# Reshaping a helical minibinder against a LytR/AlgR response regulator

A tyrosine projected from a β-strand of the target, amid valines and an isoleucine, with charged loops at the edges of the patch. This was the site for a 63-residue minibinder designed against a LytR/AlgR family response regulator transcription factor from an unclassified Zunongwangia.

Target sequence, possibly a single domain of the protein: MKLDDILYAESIKNYVVIHTEKEQLVTYNTLKKIQQSLPEENFIKIHKSYIVALNKIEKTDNFEVWINRKDLPLGDTYRTEFFKKINAKKL

Starting binder: SLVERYTRRISSLLPRLIRALGLLDEAIENGDSPERIDYLETADKTLFAMIQATSRKRAIARQ

Here is the predicted structure of the unmutated complex.
């Protein structure tokens, strides 16, 4: 699996689902370990249960991140770092 | 193609796993019997094993 194909990773109990453009990959793993294997410059945790690819985000507001026509929650404690990183990339 | 067929099968299995995990969480929260919780845990593990087997077949088909 290529990193460029990854849209977001979702934590569901003891499983992580990696969502790509064409398929889903399911692994018995923690979101923390998945985050450690992903490049920090292009992947950011937006919620206790979600890591998203910055280059795949379609739009965002203070509460949600839209990716692949889905709205994912932007957690309160993740908001500041998220917008710091998004604004740095836009420049 | 075999890759597309396996991908569709995983896409059909994943919602079943997610629902089963939700049922397990609900059973634990409600204090359901140990027998029901064990049944739901077995269902989760079975669904994950089916997804893993299908994913391995897909990887082989890609070669």
């Amino acid at each position: 699996m290529k990193l460029d194909d990854i849209l977001y990773a979702e934590s569901i109990k003891n499983y992580v689902v990696i969502h790509t453009e064409k398929e889903q990959l399911v692994t018995y793993n923690t979101l923390k370990k998945i985050q450690q294997s992903l490049p920090e410059e292009n992947f950011i945790k937006i919620h206790k249960s979600y890591i998203v690819a910055l280059n795949k985000i379609e739009k965002t507001d203070n509460f949600e991140v839209w990716i692949n026509r889905k709205d994912l929650p932007l957690g309160d404690t993740y908001r500041t770092e998220f917008f710091k990183k998004i604004n740095a990339k836009k420049l | 193609s075999l890759v597309e067929r396996y991908t569709r099968r995983i896409s059909s299995l994943l919602p079943r796993l997610i629902r089963a995990l939700g049922l397990l969480d609900e059973a634990i929260e409600n204090g359901d019997s140990p027998e029901r919780i064990d049944y739901l845990e077995t269902a989760d593990k079975t669904l994950f094993a089916m997804i893993q087997a299908t994913s391995r077949k897909r990887a082989i088909a890609r070669q």

At the start, the binder's first helix laid L14, I18 and L21 across a stretch of the target that included I12, Y15, V17 and V26. Its second helix set F48 against target Y15, V26, T27 and Y28, and I51 against target V26. At the edges, salt bridges joined binder D25 to target K13, and binder R58 and R62 to target E23.

Each candidate carried changes to the binder and was compared with the baseline, the best design up to that point. All structures and outcomes came from computation, and none was measured in an experiment.

## L14K + F48Q

With L14K + F48Q, the candidate ranked far worse than the starting design. Binder L14 had rested on target V17, Q24 and V26, and F48 on the patch around target Y15 and Y28. The candidate could not be placed reliably, plausibly because polar side chains suited these largely nonpolar surfaces poorly.

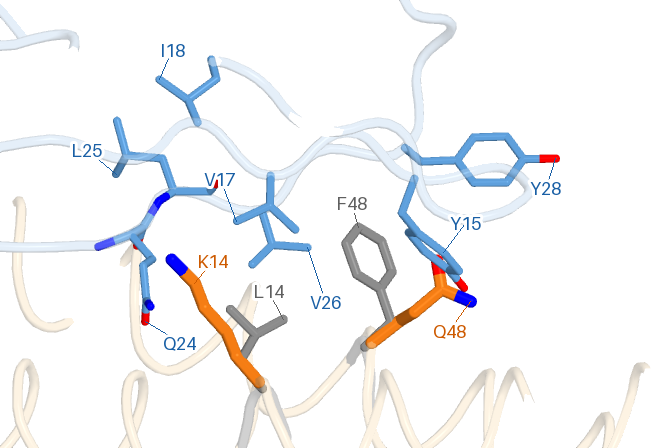
L14K + F48Q laid onto the earlier pose, with old side chains in gray, new ones in orange, and target residues including Y15, V17, V26 and Y28 in blue. The close-ups each come from a single predicted structure, whose polar contacts are dashed; the text follows the consensus of the predictions, so the two can differ.

## S55Q + R62K

S55Q + R62K, both in helix 2, greatly improved the modelled interface. Binder S55 had made no lasting contact, whereas Q55 lay against target L25 and V26 and hydrogen-bonded to the V26 backbone. Glutamine reaches farther than serine, and its amide can pair with a strand's exposed backbone groups. Binder K62 preserved the salt bridge to target E23, while contact with target Q24 passed from binder L14 to I10.

The backbone bond offered a plausible explanation, although the two changes were not tested separately. Both were carried forward in the new baseline.

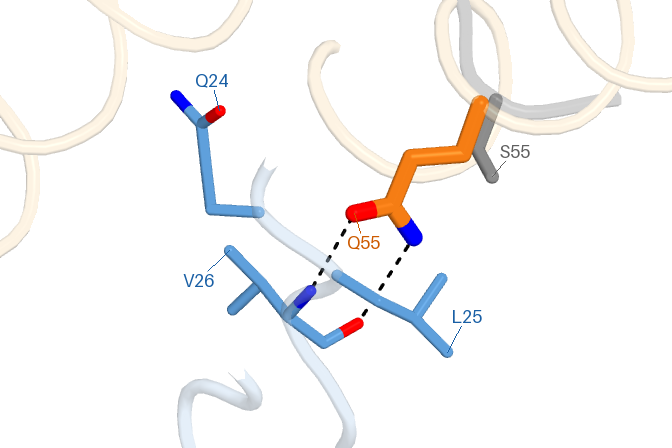
S55Q beside target Q24, L25 and V26.

## Q55A + R58K

Predicted binding was sharply reduced by Q55A + R58K. Alanine could not supply the side-chain bond to target V26. In the baseline, binder R58 had both paired with target E23 and bonded to the backbone of target Q24, a double role that lysine may fill less readily. No dependable pose emerged.

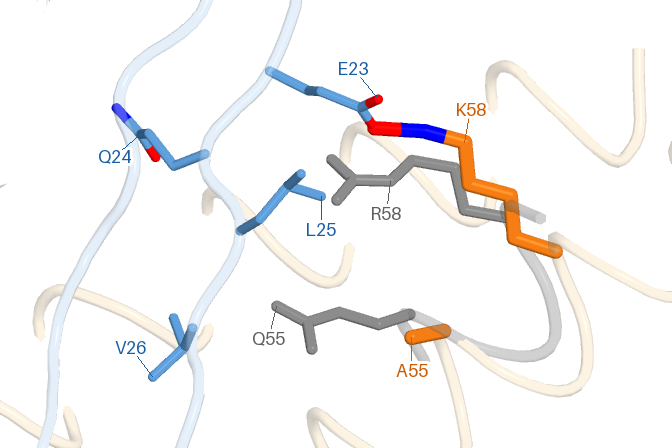
Q55A + R58K with target E23, Q24, L25 and V26.

## I51V + Q55L

The modelled interface deteriorated severely with I51V + Q55L, and the binder's placement became uncertain. Valine shortened a side chain that had touched target V26. Leucine offered roughly glutamine's bulk without its amide, so the loss may have reflected thinner packing, the missing backbone bond, or both.

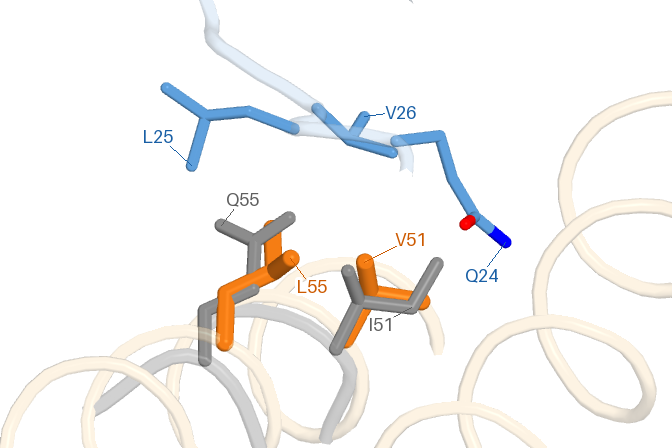
I51V + Q55L overlaid on the earlier pose near target Q24, L25 and V26.

## L14N + I51A

L14N + I51A ranked far below the baseline. Binder L14 and I51 had converged on target V26 from different helices. Making one polar and the other small probably stripped away much of that valine's nonpolar cover, and no convincing complex was obtained.

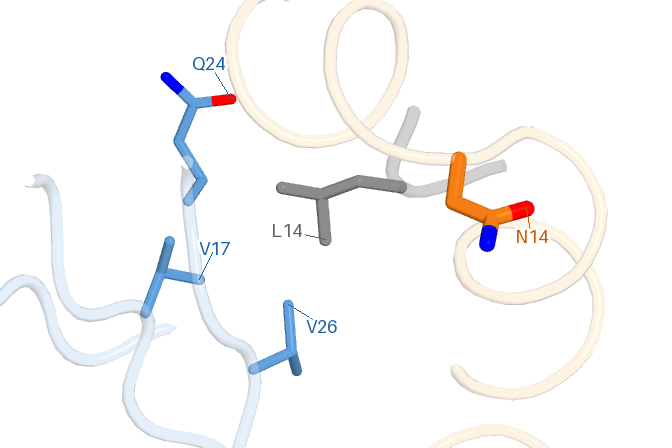
L14N near target V17, Q24 and V26.

## Q55Y + R58E

For Q55Y + R58E, predicted binding was greatly reduced. A bulky ring replaced the amide that had bonded to target V26, and a negative charge replaced a positive partner of target E23. Crowding and repulsion were reasonable suspects, though there was no trustworthy pose in which to check them.

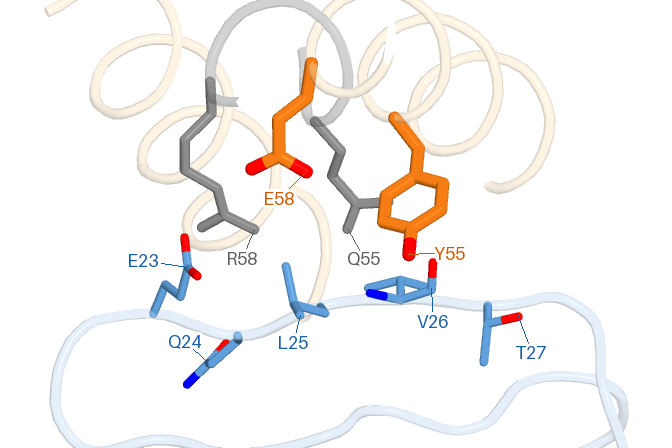
Q55Y + R58E along target E23 through T27.

## I10V + A20V

The candidate with I10V + A20V, both in helix 1, ranked better. Binder I10 had leaned on target Q24, while the smaller V10 only grazed target Q24 and V26. Position 20 made no persistent contact before or after. Elsewhere, binder D44 gained packing and a hydrogen bond with target Y15.

The contacts at the changed positions did not explain the gain, though a small shift in how the helices sat might have. This candidate became the baseline.

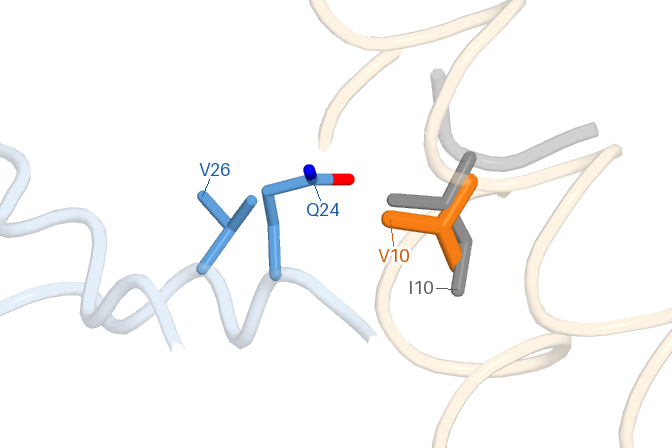
I10V next to target Q24 and V26.

## L21D + F48Y

L21D + F48Y made the modelled interface deteriorate markedly. Binder L21 had lain against target K13 and Y15. Aspartate kept the tyrosine contact but left the lysine and hydrogen-bonded to target N14, and binder D25 lost its salt bridge to target K13. Binder Y48 retained the phenylalanine's contacts and added a bond to the backbone of target Y28.

The new hydrogen bonds did not rescue the candidate, perhaps because polar groups must give up water to form them.

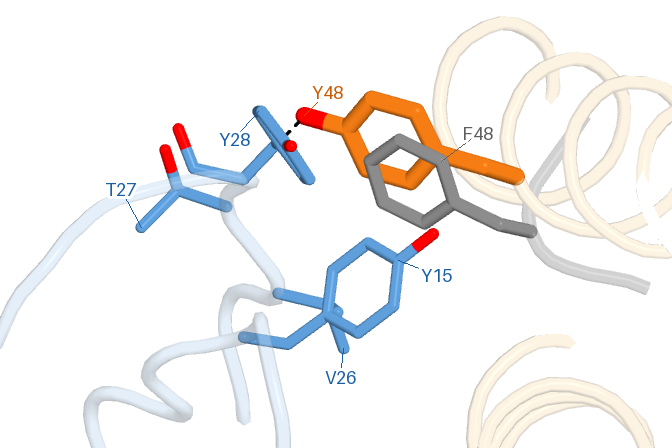
F48Y against target Y15, V26, T27 and Y28.

## L21K + F48M

A much worse ranking followed L21K + F48M. Binder K21 kept leucine's neighbours and bonded to target N14, while M48 lacked the ring's contact with target T27. Binder Q52 gained a bond to the backbone of target V26, but binder L14 lost that valine and binder D44 lost target Y15. A flexible chain may have supported the packing less well than a ring, and a positive charge beside target K13 may have added a cost.

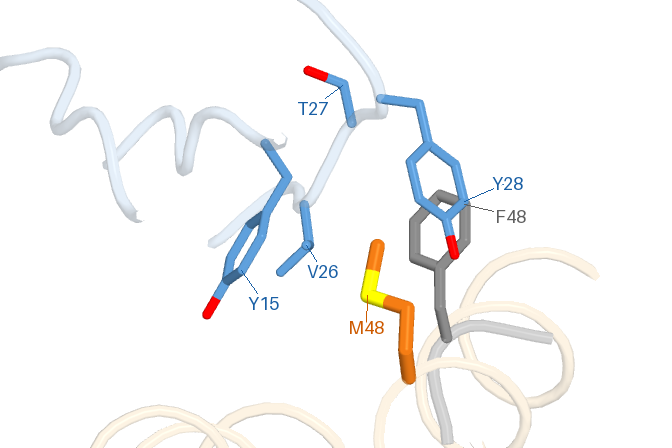
F48M with target Y15, V26, T27 and Y28.

## I18M + F48R

Predicted binding fell steeply with I18M + F48R. Binder I18 had touched target I12, and F48 had occupied the patch by the target's tyrosines. Burying arginine's charge there was a likely liability, but the candidate had no reliable pose, and methionine's share remained unknown.

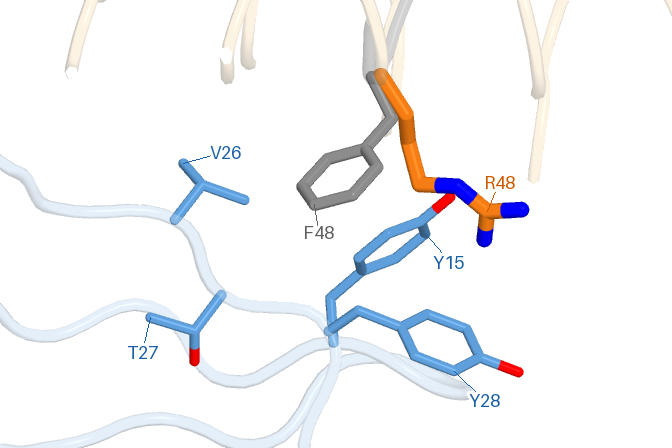
F48R superimposed on the earlier pose at target Y15, V26, T27 and Y28.

## L17E + I18G

L17E + I18G ranked far worse, leaving the binding geometry unresolved. In the baseline, binder L17 had covered target Y15 and binder I18 had met target I12. The changes removed both nonpolar side chains, and glycine may also have loosened helix 1.

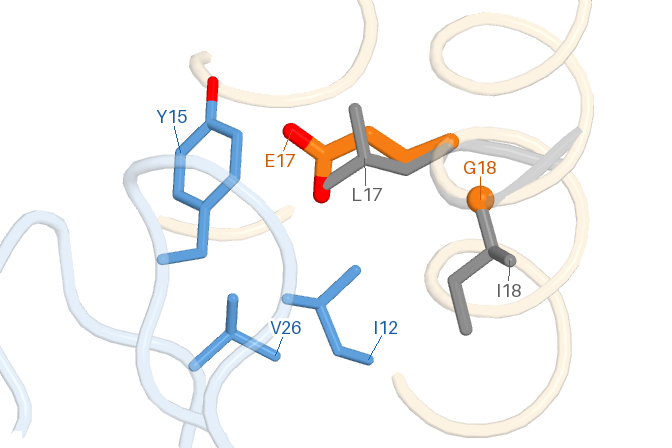
L17E + I18G laid onto the earlier pose beside target I12, Y15 and V26.

## L17Y + F48W

With L17Y + F48W, the modelled interface deteriorated badly. Both original side chains had touched target Y15, and both replacements were larger. No credible arrangement was found, which suggested limited room around that tyrosine.

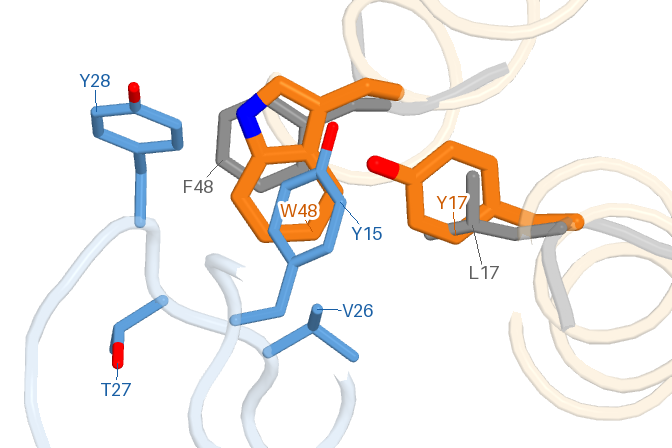
L17Y + F48W overlaid on the earlier pose with target Y15, V26, T27 and Y28.

## L14M + L21D

L14M + L21D strongly reduced predicted binding. Binder M14 kept leucine's contacts with target V17 and V26 and also reached target Q24. Binder D21 still touched target K13 and Y15 and added hydrogen bonding to target N14. These contacts did not account for the loss, although partly burying a charge could have been costly.

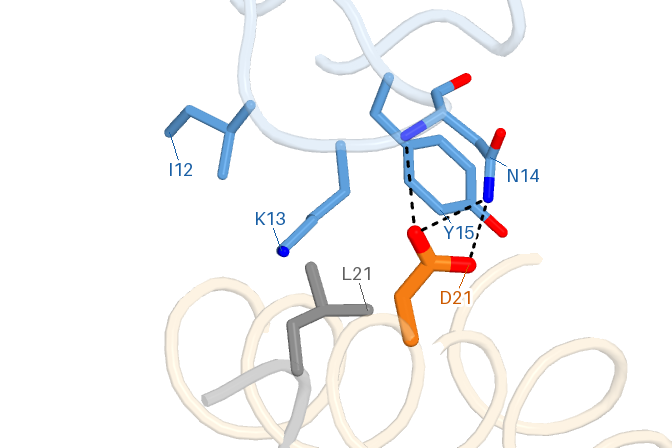
L21D beside target I12, K13, N14 and Y15.

## T7R + V10N

The T7R + V10N candidate ranked much worse. Early in helix 1, T7 had rested on target E23 and V10 had brushed target Q24 and V26, but neither replacement held a contact. Binder S11 and R58 also lost their hydrogen bonds to target Q24, and R58 no longer packed against target E23. The disturbance appeared to have spread across this end of the interface.

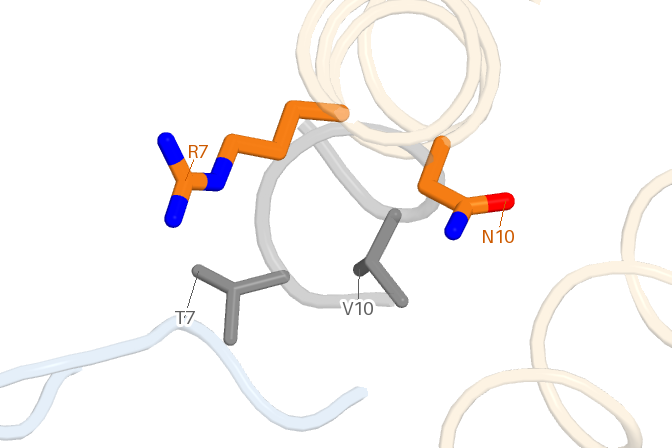
T7R + V10N with the old binder laid onto the new pose and no target residue near enough to be drawn.

## T7S + Y39F

Predicted binding was essentially unchanged by T7S + Y39F. Serine exchanged threonine's packing against target E23 for a hydrogen bond to it, so a small hydroxyl-bearing residue seemed adequate there. Binder position 39, in helix 2, had no stable target contact with either ring. The baseline was retained.

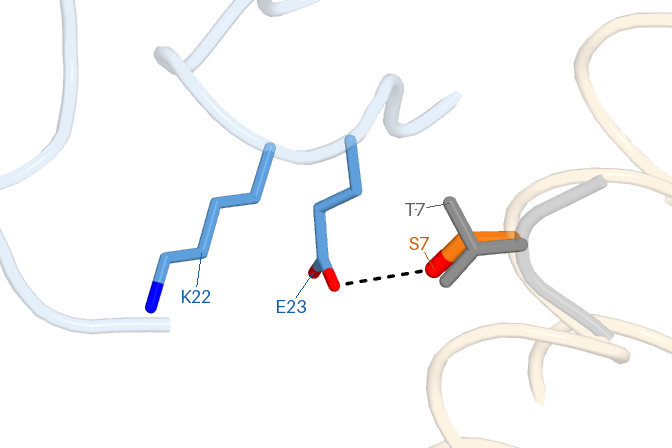
T7S near target K22 and E23.

## L17F + L21F

The modelled interface deteriorated greatly under L17F + L21F. Both rings kept the leucines' partners, and binder F21 also reached target I12. However, packing was lost between binder L14 and target V26, binder D44 and target Y15, and binder F48 and target T27. The added bulk may have propped the helices away from the target.

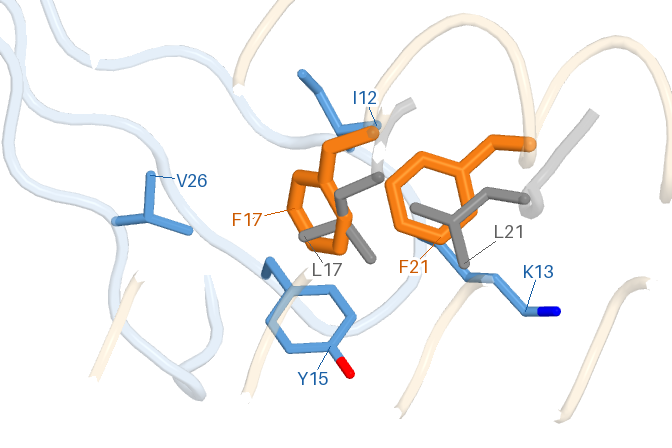
L17F + L21F with target I12, K13, Y15 and V26.

## L14I + L21E

L14I + L21E ranked worse than the baseline. Binder I14 stayed on target V26 but traded target V17 for Q24, while binder E21 kept target K13 and Y15 and added I12. The setback was milder than those involving aspartate at position 21, possibly because glutamate's longer chain preserved more packing, though the accompanying changes differed too.

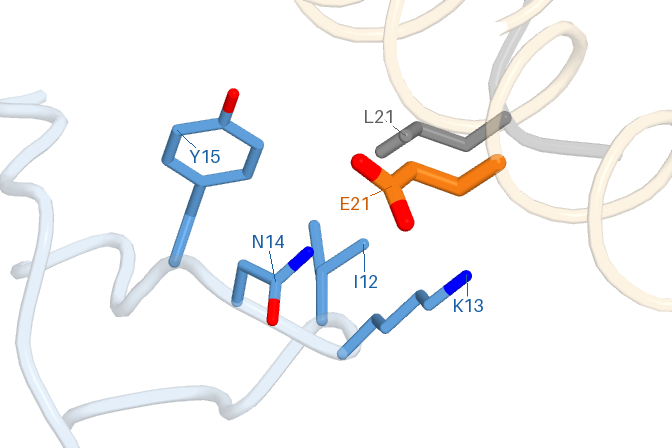
L21E alongside target I12, K13, N14 and Y15.

## D25E + K62R

D25E + K62R left predicted binding about the same. Binder E25 touched and paired with target K13 as aspartate had, and binder R62 maintained the salt bridge to target E23. Charge seemed to matter more than exact shape at these edges. Neither change was carried forward.

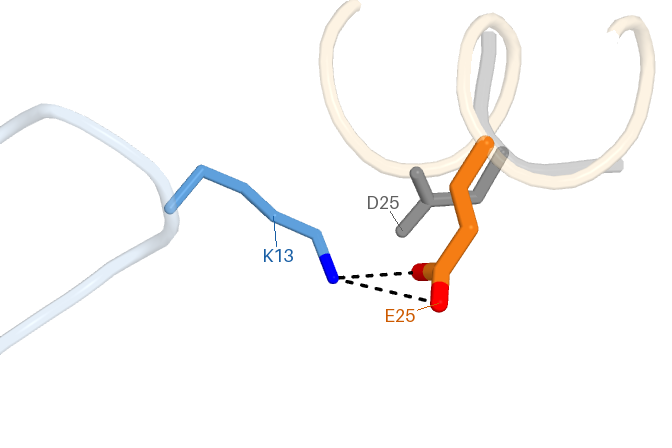
D25E beside target K13.

## The final design and what the predictions favored

The best design overall carried I10V + A20V + S55Q + R62K. It ranked far better than the start, and its interface was predicted with confidence.

Final binder: SLVERYTRRVSSLLPRLIRVLGLLDEAIENGDSPERIDYLETADKTLFAMIQATQRKRAIAKQ

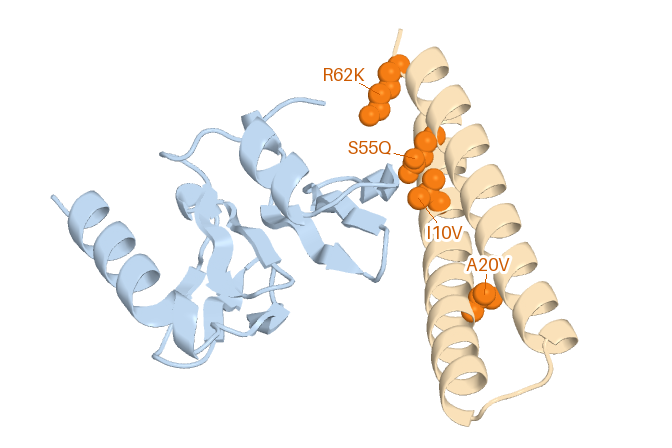
The whole final complex, with the target in pale blue, the binder in pale orange, and side chains that differ from the start as orange spheres.

The predictions favored a closely fitted nonpolar core: binder L14, L17, I18, L21, F48 and I51 over target I12, Y15, V17, V26 and Y28. Every candidate that altered this core ranked worse, even with hydrophobic replacements, although paired changes left each position's share uncertain.

Around the core, the favored binder offered the target backbone hydrogen bonds, from the amide of Q55 to target V26 and from the guanidinium of R58 to target Q24. Binder S11 and D44 added bonds to target Q24 and Y15, respectively. The edges allowed some choice: threonine or serine at binder position 7, either acid at 25 facing target K13, and lysine or arginine at 62 facing target E23.

The predictions argued against charges, polar groups, larger rings or shortened side chains in the core, and against giving up the backbone bonds. Extra hydrogen bonds did not pay when they came at the expense of the nonpolar fit.